Side-chain edits to a minibinder for a winged helix protein

The target is a winged helix DNA-binding domain-containing protein from Actinomycetes.

Target sequence: MGHLRPGLDGGVGDRGAAVLRGRLDEAARMSHPRHDLDPIVHTPARFSILALLAAVDRAEFRLVRDTVELSDSALSQHLTTLEKADYVTVRKTQTGRRTTTWIALTRKGRTAFTRHVEILNQIANTDPPAQRAG

Starting binder sequence: QSLREILERFRRAMMAMIRYLAATGDEDGDGLSASELRSYMSRMLRRLKDPLIKPYGYDDDDEDIDDLFA

A model of the two together, with the target as the first chain:
């Protein structure tokens, strides 16, 4: 009982739903690649964070925060989500009294981001707006 | 790598999401329309071009930071 971490509220919930939907092989073959969209990557805020990190290789927390227009707490929450997925790493340096927090993509994060961009481009180029039958 | 290359990569990636939102019809996916995301991208590009911000977190010459992630 009580074996799960609190931050994983039915942790396979949305991934479990995606797995269940994947059992509909014929529907998946005939549908948009939207079923392959990574929900961790797909939010505009996290996508923008990842797009920035993919372009610069690494960035300090303040650069990311100010570029994507987030509060400290909102950016920290997104970075925790990304770090738990192993999409980013977070490192600290100390210069005098200043602590600088640096953020970089992992290889897994770069792969996940690149794949997500490919899927977005496929959807945008192949199927005009048609609501997924749901 | 140069600032121009950074801006082009960032813009290209953001345009993928913008085109996606435009193609699927502004369905309020995660709360932003295609036009809102485009305005957001334009502001982010402006911030990345700002010379007062540039030293914060990227530099072609910053090998000390590369060692943190080696």
């Amino acid at each position: 009982m009580g074996h799960l971490r609190p931050g994983l509220d039915g942790g396979v919930g949305d991934r479990g739903a995606a797995v269940l939907r994947g059992r509909l092989d014929e529907a998946a073959r005939m549908s948009h690649p939207r079923h392959d969209l990574d929900p961790i990557v797909h939010t505009p805020a996290r996508f923008s964070i990842l797009a920035l990190l993919a372009a610069v290789d690494r960035a300090e927390f303040r650069l990311v925060r100010d570029t994507v227009e987030l509060s400290d707490s909102a950016l920290s929450q997104h970075l925790t989500t990304l770090e738990k997925a192993d999409y980013v790493t977070v490192r600290k340096t100390q210069t005098g009294r200043r602590t600088t927090t640096w953020i970089a993509l992992t290889r897994k994060g770069r792969t996940a981001f690149t794949r997500h961009v490919e899927i977005l481009n496929q959807i945008a180029n192949t199927d005009p707006p048609a609501q997924r039958a749901g | 790598q140069s600032l121009r290359e950074i801006l082009e990569r960032f813009r290209r990636a953001m345009m993928a999401m913008i085109r996606y939102l435009a193609a699927t019809g502004d369905e309020d996916g995660d709360g932003l329309s295609a036009s809102e995301l485009r305005s957001y991208m334009s502001r982010m590009l402006r911030r990345l071009k700002d010379p007062l911000i540039k030293p914060y977190g990227y530099d072609d010459d910053d090998e000390d930071i590369d060692d943190l992630f080696a």

All structures and binding outcomes here are computed predictions, not assay measurements.

The starting binder is the first template. The first design changes isoleucine 6 to tryptophan and aspartate 66 to alanine. In the first helix, Ile6 rests on target Ala55 and Val56; in the third, Asp66 forms a salt bridge with target Arg58. The design is predicted to bind worse, and the template stays. Trp6 finds no new partners, Ala66 only grazes Arg58, and binder Asp30 leaves target Pro44. Either the added bulk or the missing charge pair could be responsible.

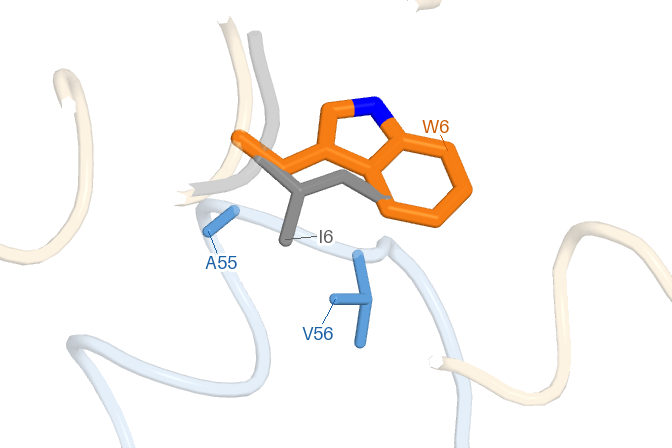
Isoleucine 6 to tryptophan beside target Ala55 and Val56, with the old side chain gray, the new one orange and target residues blue. The close-ups each come from a single predicted structure, whose polar contacts are dashed; the text goes by what most predictions agree on, which may be fewer bonds.

The next design changes leucine 32 to phenylalanine and tyrosine 56 to phenylalanine. Leu32, in a loop, touches target Pro44, while Tyr56, in the second helix, lies against target Glu60. Predicted binding is about the same, so neither edit is kept. Phe32 still covers Pro44, and Phe56 only brushes target Glu60 and Arg62. The proline seems to accept either hydrophobic partner.

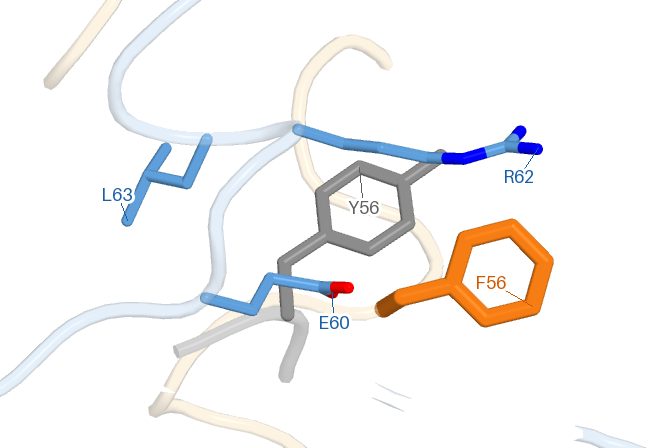
Tyrosine 56 to phenylalanine, with target Glu60, Arg62 and Leu63.

Two first-helix edits follow: alanine 16 to lysine and alanine 22 to methionine. Ala16 sits against target Leu120, and Ala22 scarcely reaches target Pro129. This design is expected to be a much weaker binder and is dropped. It has no reliable predicted pose, so its contacts cannot be read. A long, charged lysine plausibly fits poorly against leucine, although the edits are not tested separately.

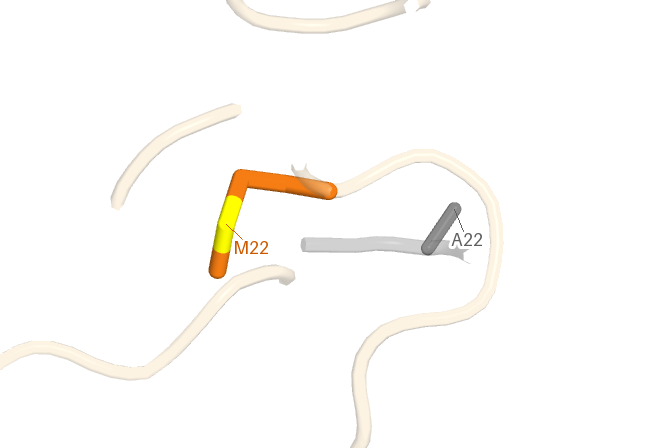
Alanine 22 to methionine, laid onto the template's pose, with no target residue near enough to draw.

Another design changes arginine 19 to threonine and tyrosine 56 to valine. Arg19 grazes target Ala124, and Tyr56 touches target Glu60. Predicted binding hardly moves, and the template stands. Thr19 settles against Ala124, while Val56 meets target Trp102 instead of Glu60. These small nonpolar contacts may simply replace what is lost.

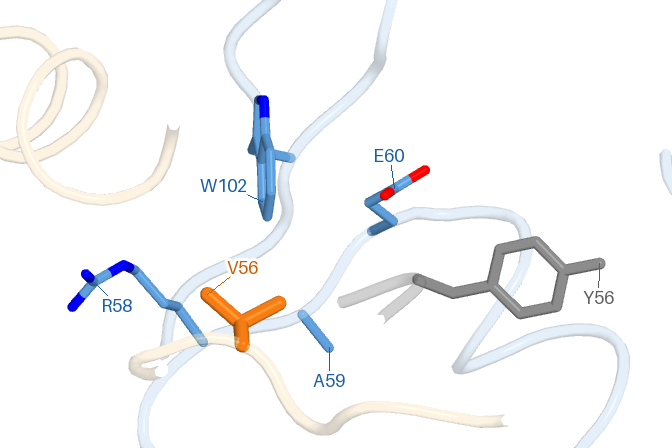
Tyrosine 56 to valine, with the old binder laid onto the new pose, beside target Arg58, Ala59, Glu60 and Trp102.

Next come glutamine 1 to proline and proline 55 to arginine. Gln1 hydrogen-bonds to the backbone of target Ala55; Pro55, in the second helix, has no lasting target contact. The design is predicted to bind better and becomes the template, carrying both edits forward. Pro1 makes no stable contact, and Arg55 lies against target Arg62 despite their like charges. Binder Leu48 and Pro51 now reach target Leu63, and binder Tyr56 bonds to the backbone of target Glu60, though binder Asp30 and Ile65 lose contacts. Replacing a helical proline may let this segment seat better, but neither edit is isolated.

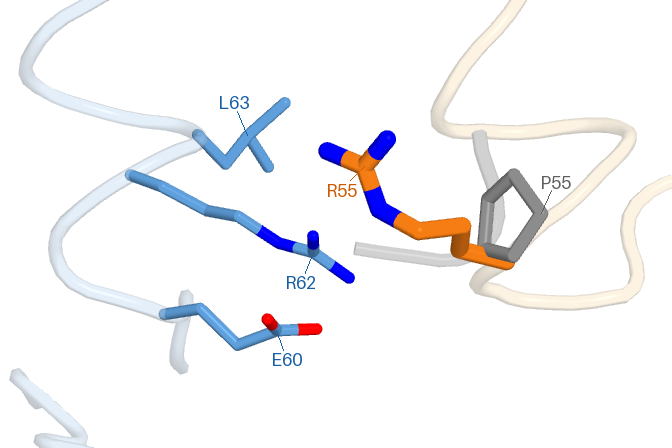
Proline 55 to arginine, with target Glu60, Arg62 and Leu63.

On this template, a design changes alanine 13 to leucine and glycine 29 to proline. Ala13, in the first helix, touches target Phe113, while Gly29 is a loop residue without a steady partner. Predicted binding is similar, and the edits are set aside. Leu13 additionally reaches target Ala51 and Val117, and Pro29 skims target His42 and Thr43. Binder Asp28 loses its hydrogen bond to His42. The hydrophobic surface apparently has room for leucine, without a net benefit in this pairing.

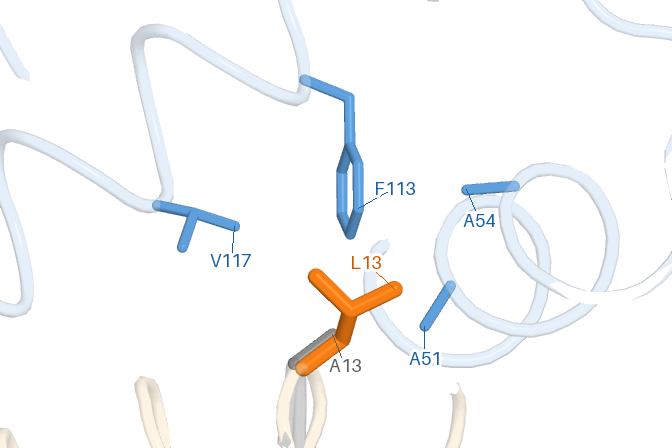
Alanine 13 to leucine, with target Ala51, Ala54, Phe113 and Val117.

The following design changes aspartate 28 to methionine and tyrosine 56 to valine. Asp28 hydrogen-bonds from its loop to target His42. Tyr56 now bonds to target Glu60 and also touches target Ala59, Leu63 and Trp102. The design is predicted to bind about as well as the template, which remains. Met28 spreads over target His42, Thr43 and Pro44, whereas Val56 disengages and binder Arg55 leaves target Arg62. New packing in the loop may offset these losses.

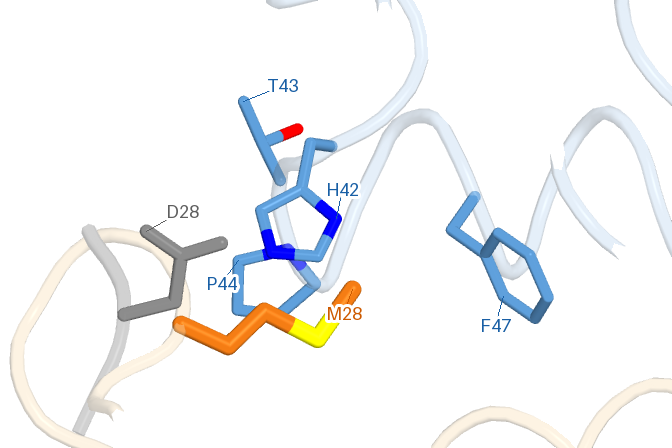
Aspartate 28 to methionine, with target His42, Thr43, Pro44 and Phe47.

One design combines methionine 17 to phenylalanine, aspartate 28 to alanine and methionine 44 to alanine. Met17, in the first helix, contacts target His42, Phe47 and Leu120, and Asp28 bonds to His42. Met44, in the second helix, covers target Ser48, Thr67 and Val68. Predicted binding is essentially unchanged, so none is retained. Phe17 keeps the methionine's partners, Ala28 touches target Pro44, and Ala44 holds only Thr67. Binder Tyr40 reaches Ser48 and binder Asp26 pairs with target Arg34, perhaps compensating for the shortened side chains.

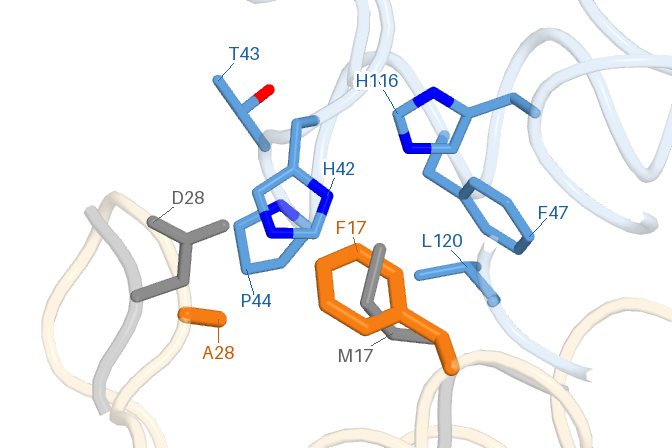
Methionine 17 to phenylalanine and aspartate 28 to alanine, with target His42, Thr43, Pro44, Phe47, His116 and Leu120.

The next edits are aspartate 26 to glutamate, leucine 32 to serine and leucine 37 to phenylalanine. Leu32 touches target Pro44, while Asp26 in the loop and Leu37 in the second helix lack steady contacts. The design is expected to be a comparable binder, and the template stays. Glu26 takes over the hydrogen bond to target His42 from binder Asp28, and Phe37 covers Pro44 as Ser32 withdraws. These target residues seem able to accept partners from different binder positions.

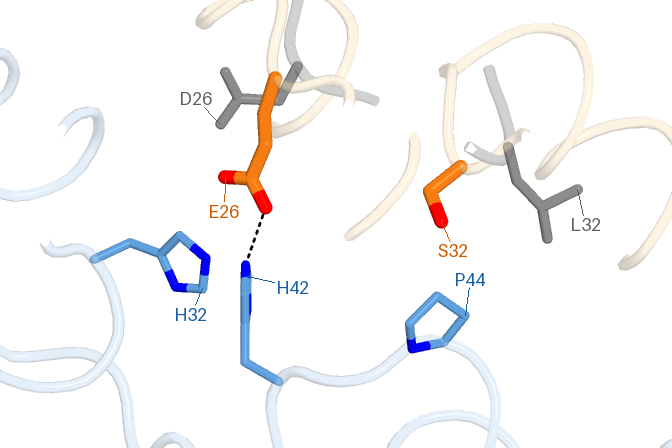
Aspartate 26 to glutamate and leucine 32 to serine, with target His32, His42 and Pro44.

A further design changes arginine 19 to aspartate, aspartate 28 to alanine and leucine 32 to isoleucine. The old residues respectively graze target Ala124, bond to target His42 and touch target Pro44. Predicted binding stays level, and the edits are not kept. Asp19 remains marginal, which may explain why charge reversal is tolerated. Ala28, Ile32 and binder Asp30 gather around Pro44, and binder Asp26 forms a salt bridge with target Arg34.

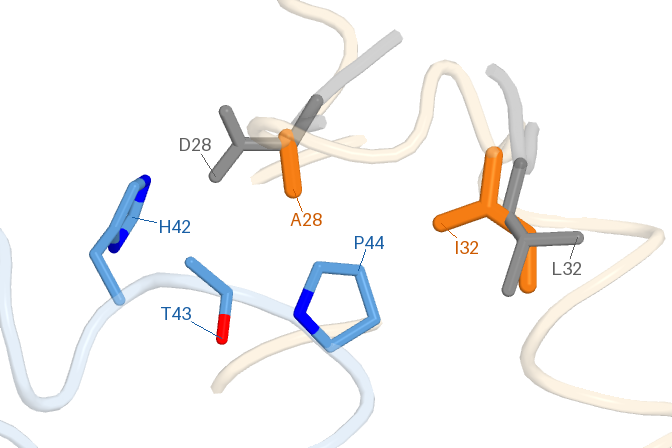
Aspartate 28 to alanine and leucine 32 to isoleucine, with target His42, Thr43 and Pro44.

Methionine 17 to isoleucine is then paired with arginine 43 to glutamine. Met17 lies against target His42, Phe47 and Leu120, and Arg43, in the second helix, forms a salt bridge with target Glu69. The design is predicted to bind much as the template does and is not adopted. Ile17 keeps the same partners, but Gln43 hardly reaches Glu69, and binder Asp28 releases His42. Binder Met14 gains target Ala51, and binder Arg47 bonds to the backbone of target Thr67, possibly balancing the losses.

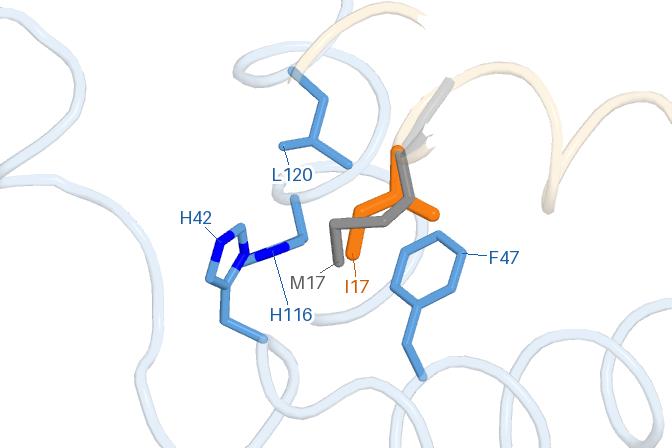
Methionine 17 to isoleucine, with target His42, Phe47, His116 and Leu120.

Another design changes isoleucine 6 to leucine and alanine 22 to leucine. In this template, Ile6 touches target Ala55, and Ala22 has no steady partner. Predicted binding shows no real change, leaving the template in place. Leu6 contacts target Ala55 and Val56, while Leu22 stays clear of the target. Binder Asp30 gains a contact as binder Arg9 and Asp28 lose theirs. Swapping similarly sized aliphatic residues probably preserves the fit at position 6.

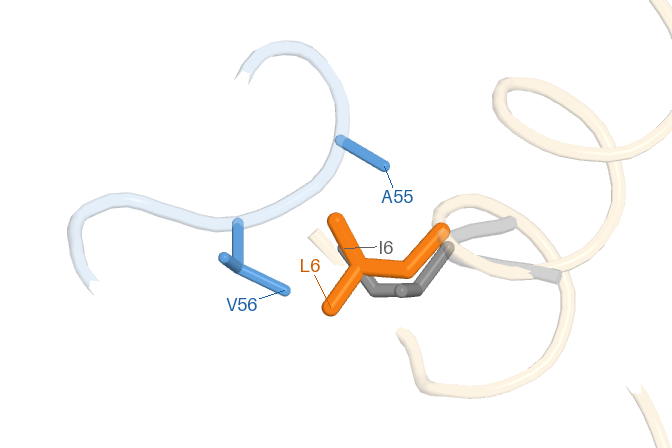
Isoleucine 6 to leucine, with target Ala55 and Val56.

Alanine 22 to leucine recurs alongside leucine 48 to glycine and arginine 55 to aspartate. Ala22 is off the interface. In the second helix, Leu48 nestles against target Leu52, Leu63 and Thr67, and Arg55 touches target Arg62. Predicted binding is far weaker, and the design is discarded. The pose shifts: Gly48 only grazes Thr67, Asp55 meets Leu63, and binder Tyr40 and Met44 lose target Val68 and Thr67, respectively. Leu22 remains uninvolved. Glycine removes hydrophobic packing and tends to destabilize helices, making it a likely cause, though Asp55 may contribute.

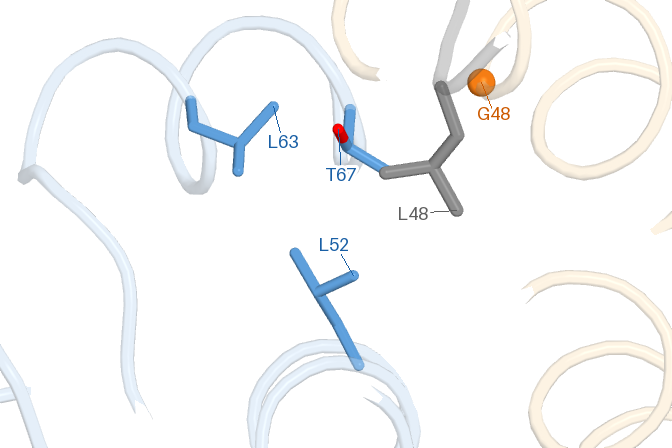
Leucine 48 to glycine, with target Leu52, Leu63 and Thr67.

The next design changes methionine 17 to glutamine, tyrosine 20 to threonine and alanine 22 to leucine, all in the first helix. Met17 touches target His42, Phe47 and Leu120; Tyr20 touches target Leu37, His42, Leu120 and Ile123; Ala22 has no steady contact. It is expected to be neither a stronger nor a weaker binder, so the template holds. Gln17 keeps Phe47 and bonds to the backbone of His42. Thr20 keeps Leu120 and Ile123 and bonds to the Leu120 backbone, while Leu22 stays free. These hydrogen bonds may make up for reduced packing.

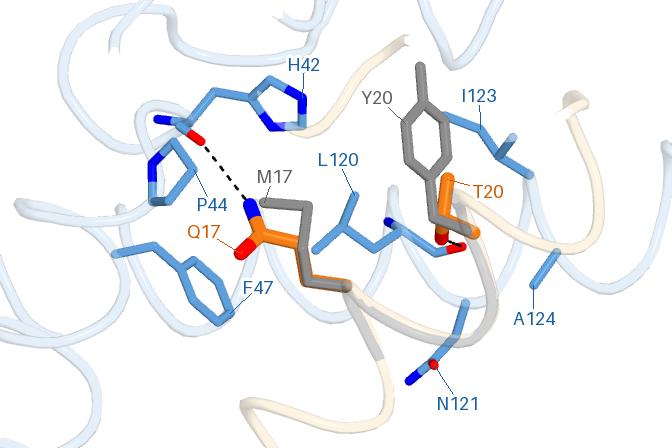
Tyrosine 20 to threonine and methionine 17 to glutamine, with the old binder laid onto the new pose, beside target His42, Pro44, Phe47, Leu120, Asn121, Ile123 and Ala124.

Tyrosine 20 to proline comes next, with alanine 22 to valine. Tyr20 spans target Leu37, His42, Leu120 and Ile123, whereas Ala22 lacks a partner. Predicted binding is about equal to that of the template, which is retained. Pro20 touches target Leu120, Ile123 and Ala124, Val22 stays off the target, and binder Met17 trades Leu120 for target Pro44. Proline usually disrupts helices, and the contacts do not fully explain its tolerance here.

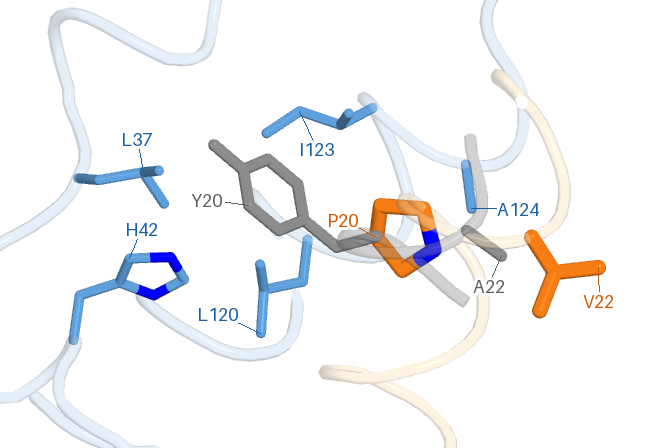
Tyrosine 20 to proline and alanine 22 to valine, with target Leu37, His42, Leu120, Ile123 and Ala124.

Another design changes arginine 4 to tyrosine, methionine 44 to serine and proline 51 to isoleucine. Arg4, in the first helix, has no steady contact. In the second helix, Met44 covers target Ser48, Thr67 and Val68, and Pro51 touches target Leu63. The design is expected to be a stronger binder, and all three edits enter the template. Tyr4 stays off the target, Ser44 hydrogen-bonds to the Thr67 backbone, and Ile51 reaches Leu63 and target Asp66. Binder Arg55 gains a salt bridge with that aspartate, and binder Tyr40 reaches Ser48, while binder Leu48 and Tyr56 give up some contacts. A more regular helix and new polar pairings could explain the gain, but no single edit can be credited.

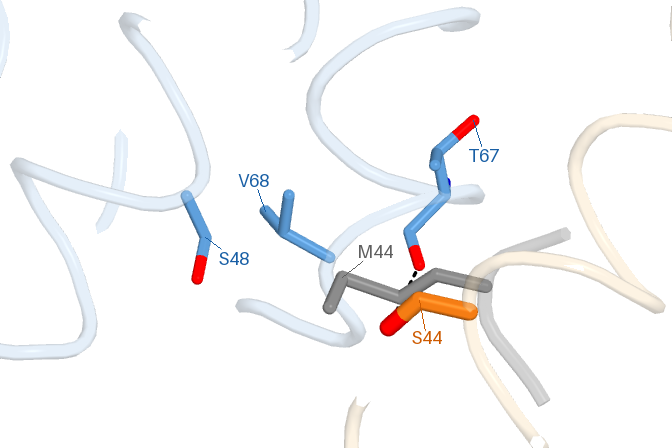
Methionine 44 to serine, with target Ser48, Thr67 and Val68.

From this template, a design changes phenylalanine 10 to lysine and alanine 13 to glycine. In the first helix, Phe10 rests on target Ala51 and Leu52, and Ala13 on target Ala51 and Phe113. It is predicted to bind much worse, and the template is kept. The binder shifts, with Lys10 touching Ala51 and bonding to target Ser48, and Gly13 only brushing target Phe47 and Leu120. Binder Ile6, Arg9 and Met14 lose earlier contacts. A charge on this nonpolar patch and a helix-loosening glycine probably unseat the helix, though their shares are unknown.

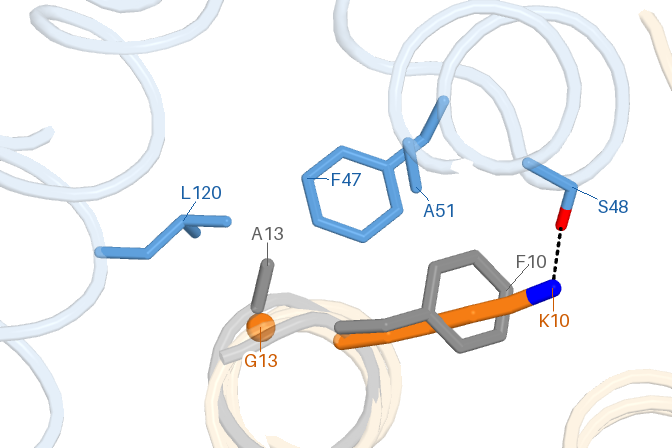
Phenylalanine 10 to lysine and alanine 13 to glycine, with the old binder laid onto the new pose, beside target Phe47, Ser48, Ala51 and Leu120.

The best design overall is the current template, which carries Pro1, Tyr4, Ser44, Ile51 and Arg55. It is predicted to bind better than the starting binder, and its interface is modelled with confidence.

Final binder sequence: PSLYEILERFRRAMMAMIRYLAATGDEDGDGLSASELRSYMSRSLRRLKDILIKRYGYDDDDEDIDDLFA

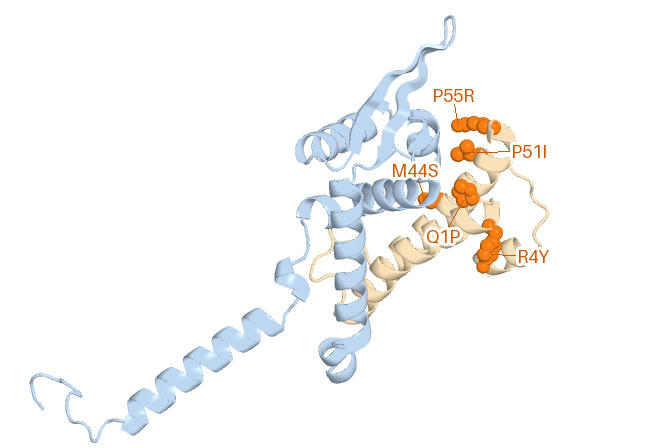
The final complex, with the target pale blue, the binder pale orange and side chains that differ from the start as orange spheres.

For this target, the predictions favor a largely nonpolar face on the binder's first helix. That means a medium aliphatic residue at 6 against target Val56, Phe10 against target Ala51 and Leu52, alanine or leucine at 13 against target Phe113, and Ala16 against target Leu120. On the second helix, they favor Leu48 against target Leu52 and Thr67, a small hydrogen-bonding residue at 44 by the Thr67 backbone, Ile51 against target Leu63, and Arg55 near target Asp66. Binder positions 17, 19, 20 and 56 and the loop near target Pro44 accept varied side chains. The predictions argue against lysine at binder positions 10 or 16, glycine at 13 or 48, and, less strongly, tryptophan at 6, although each was tested only alongside other edits.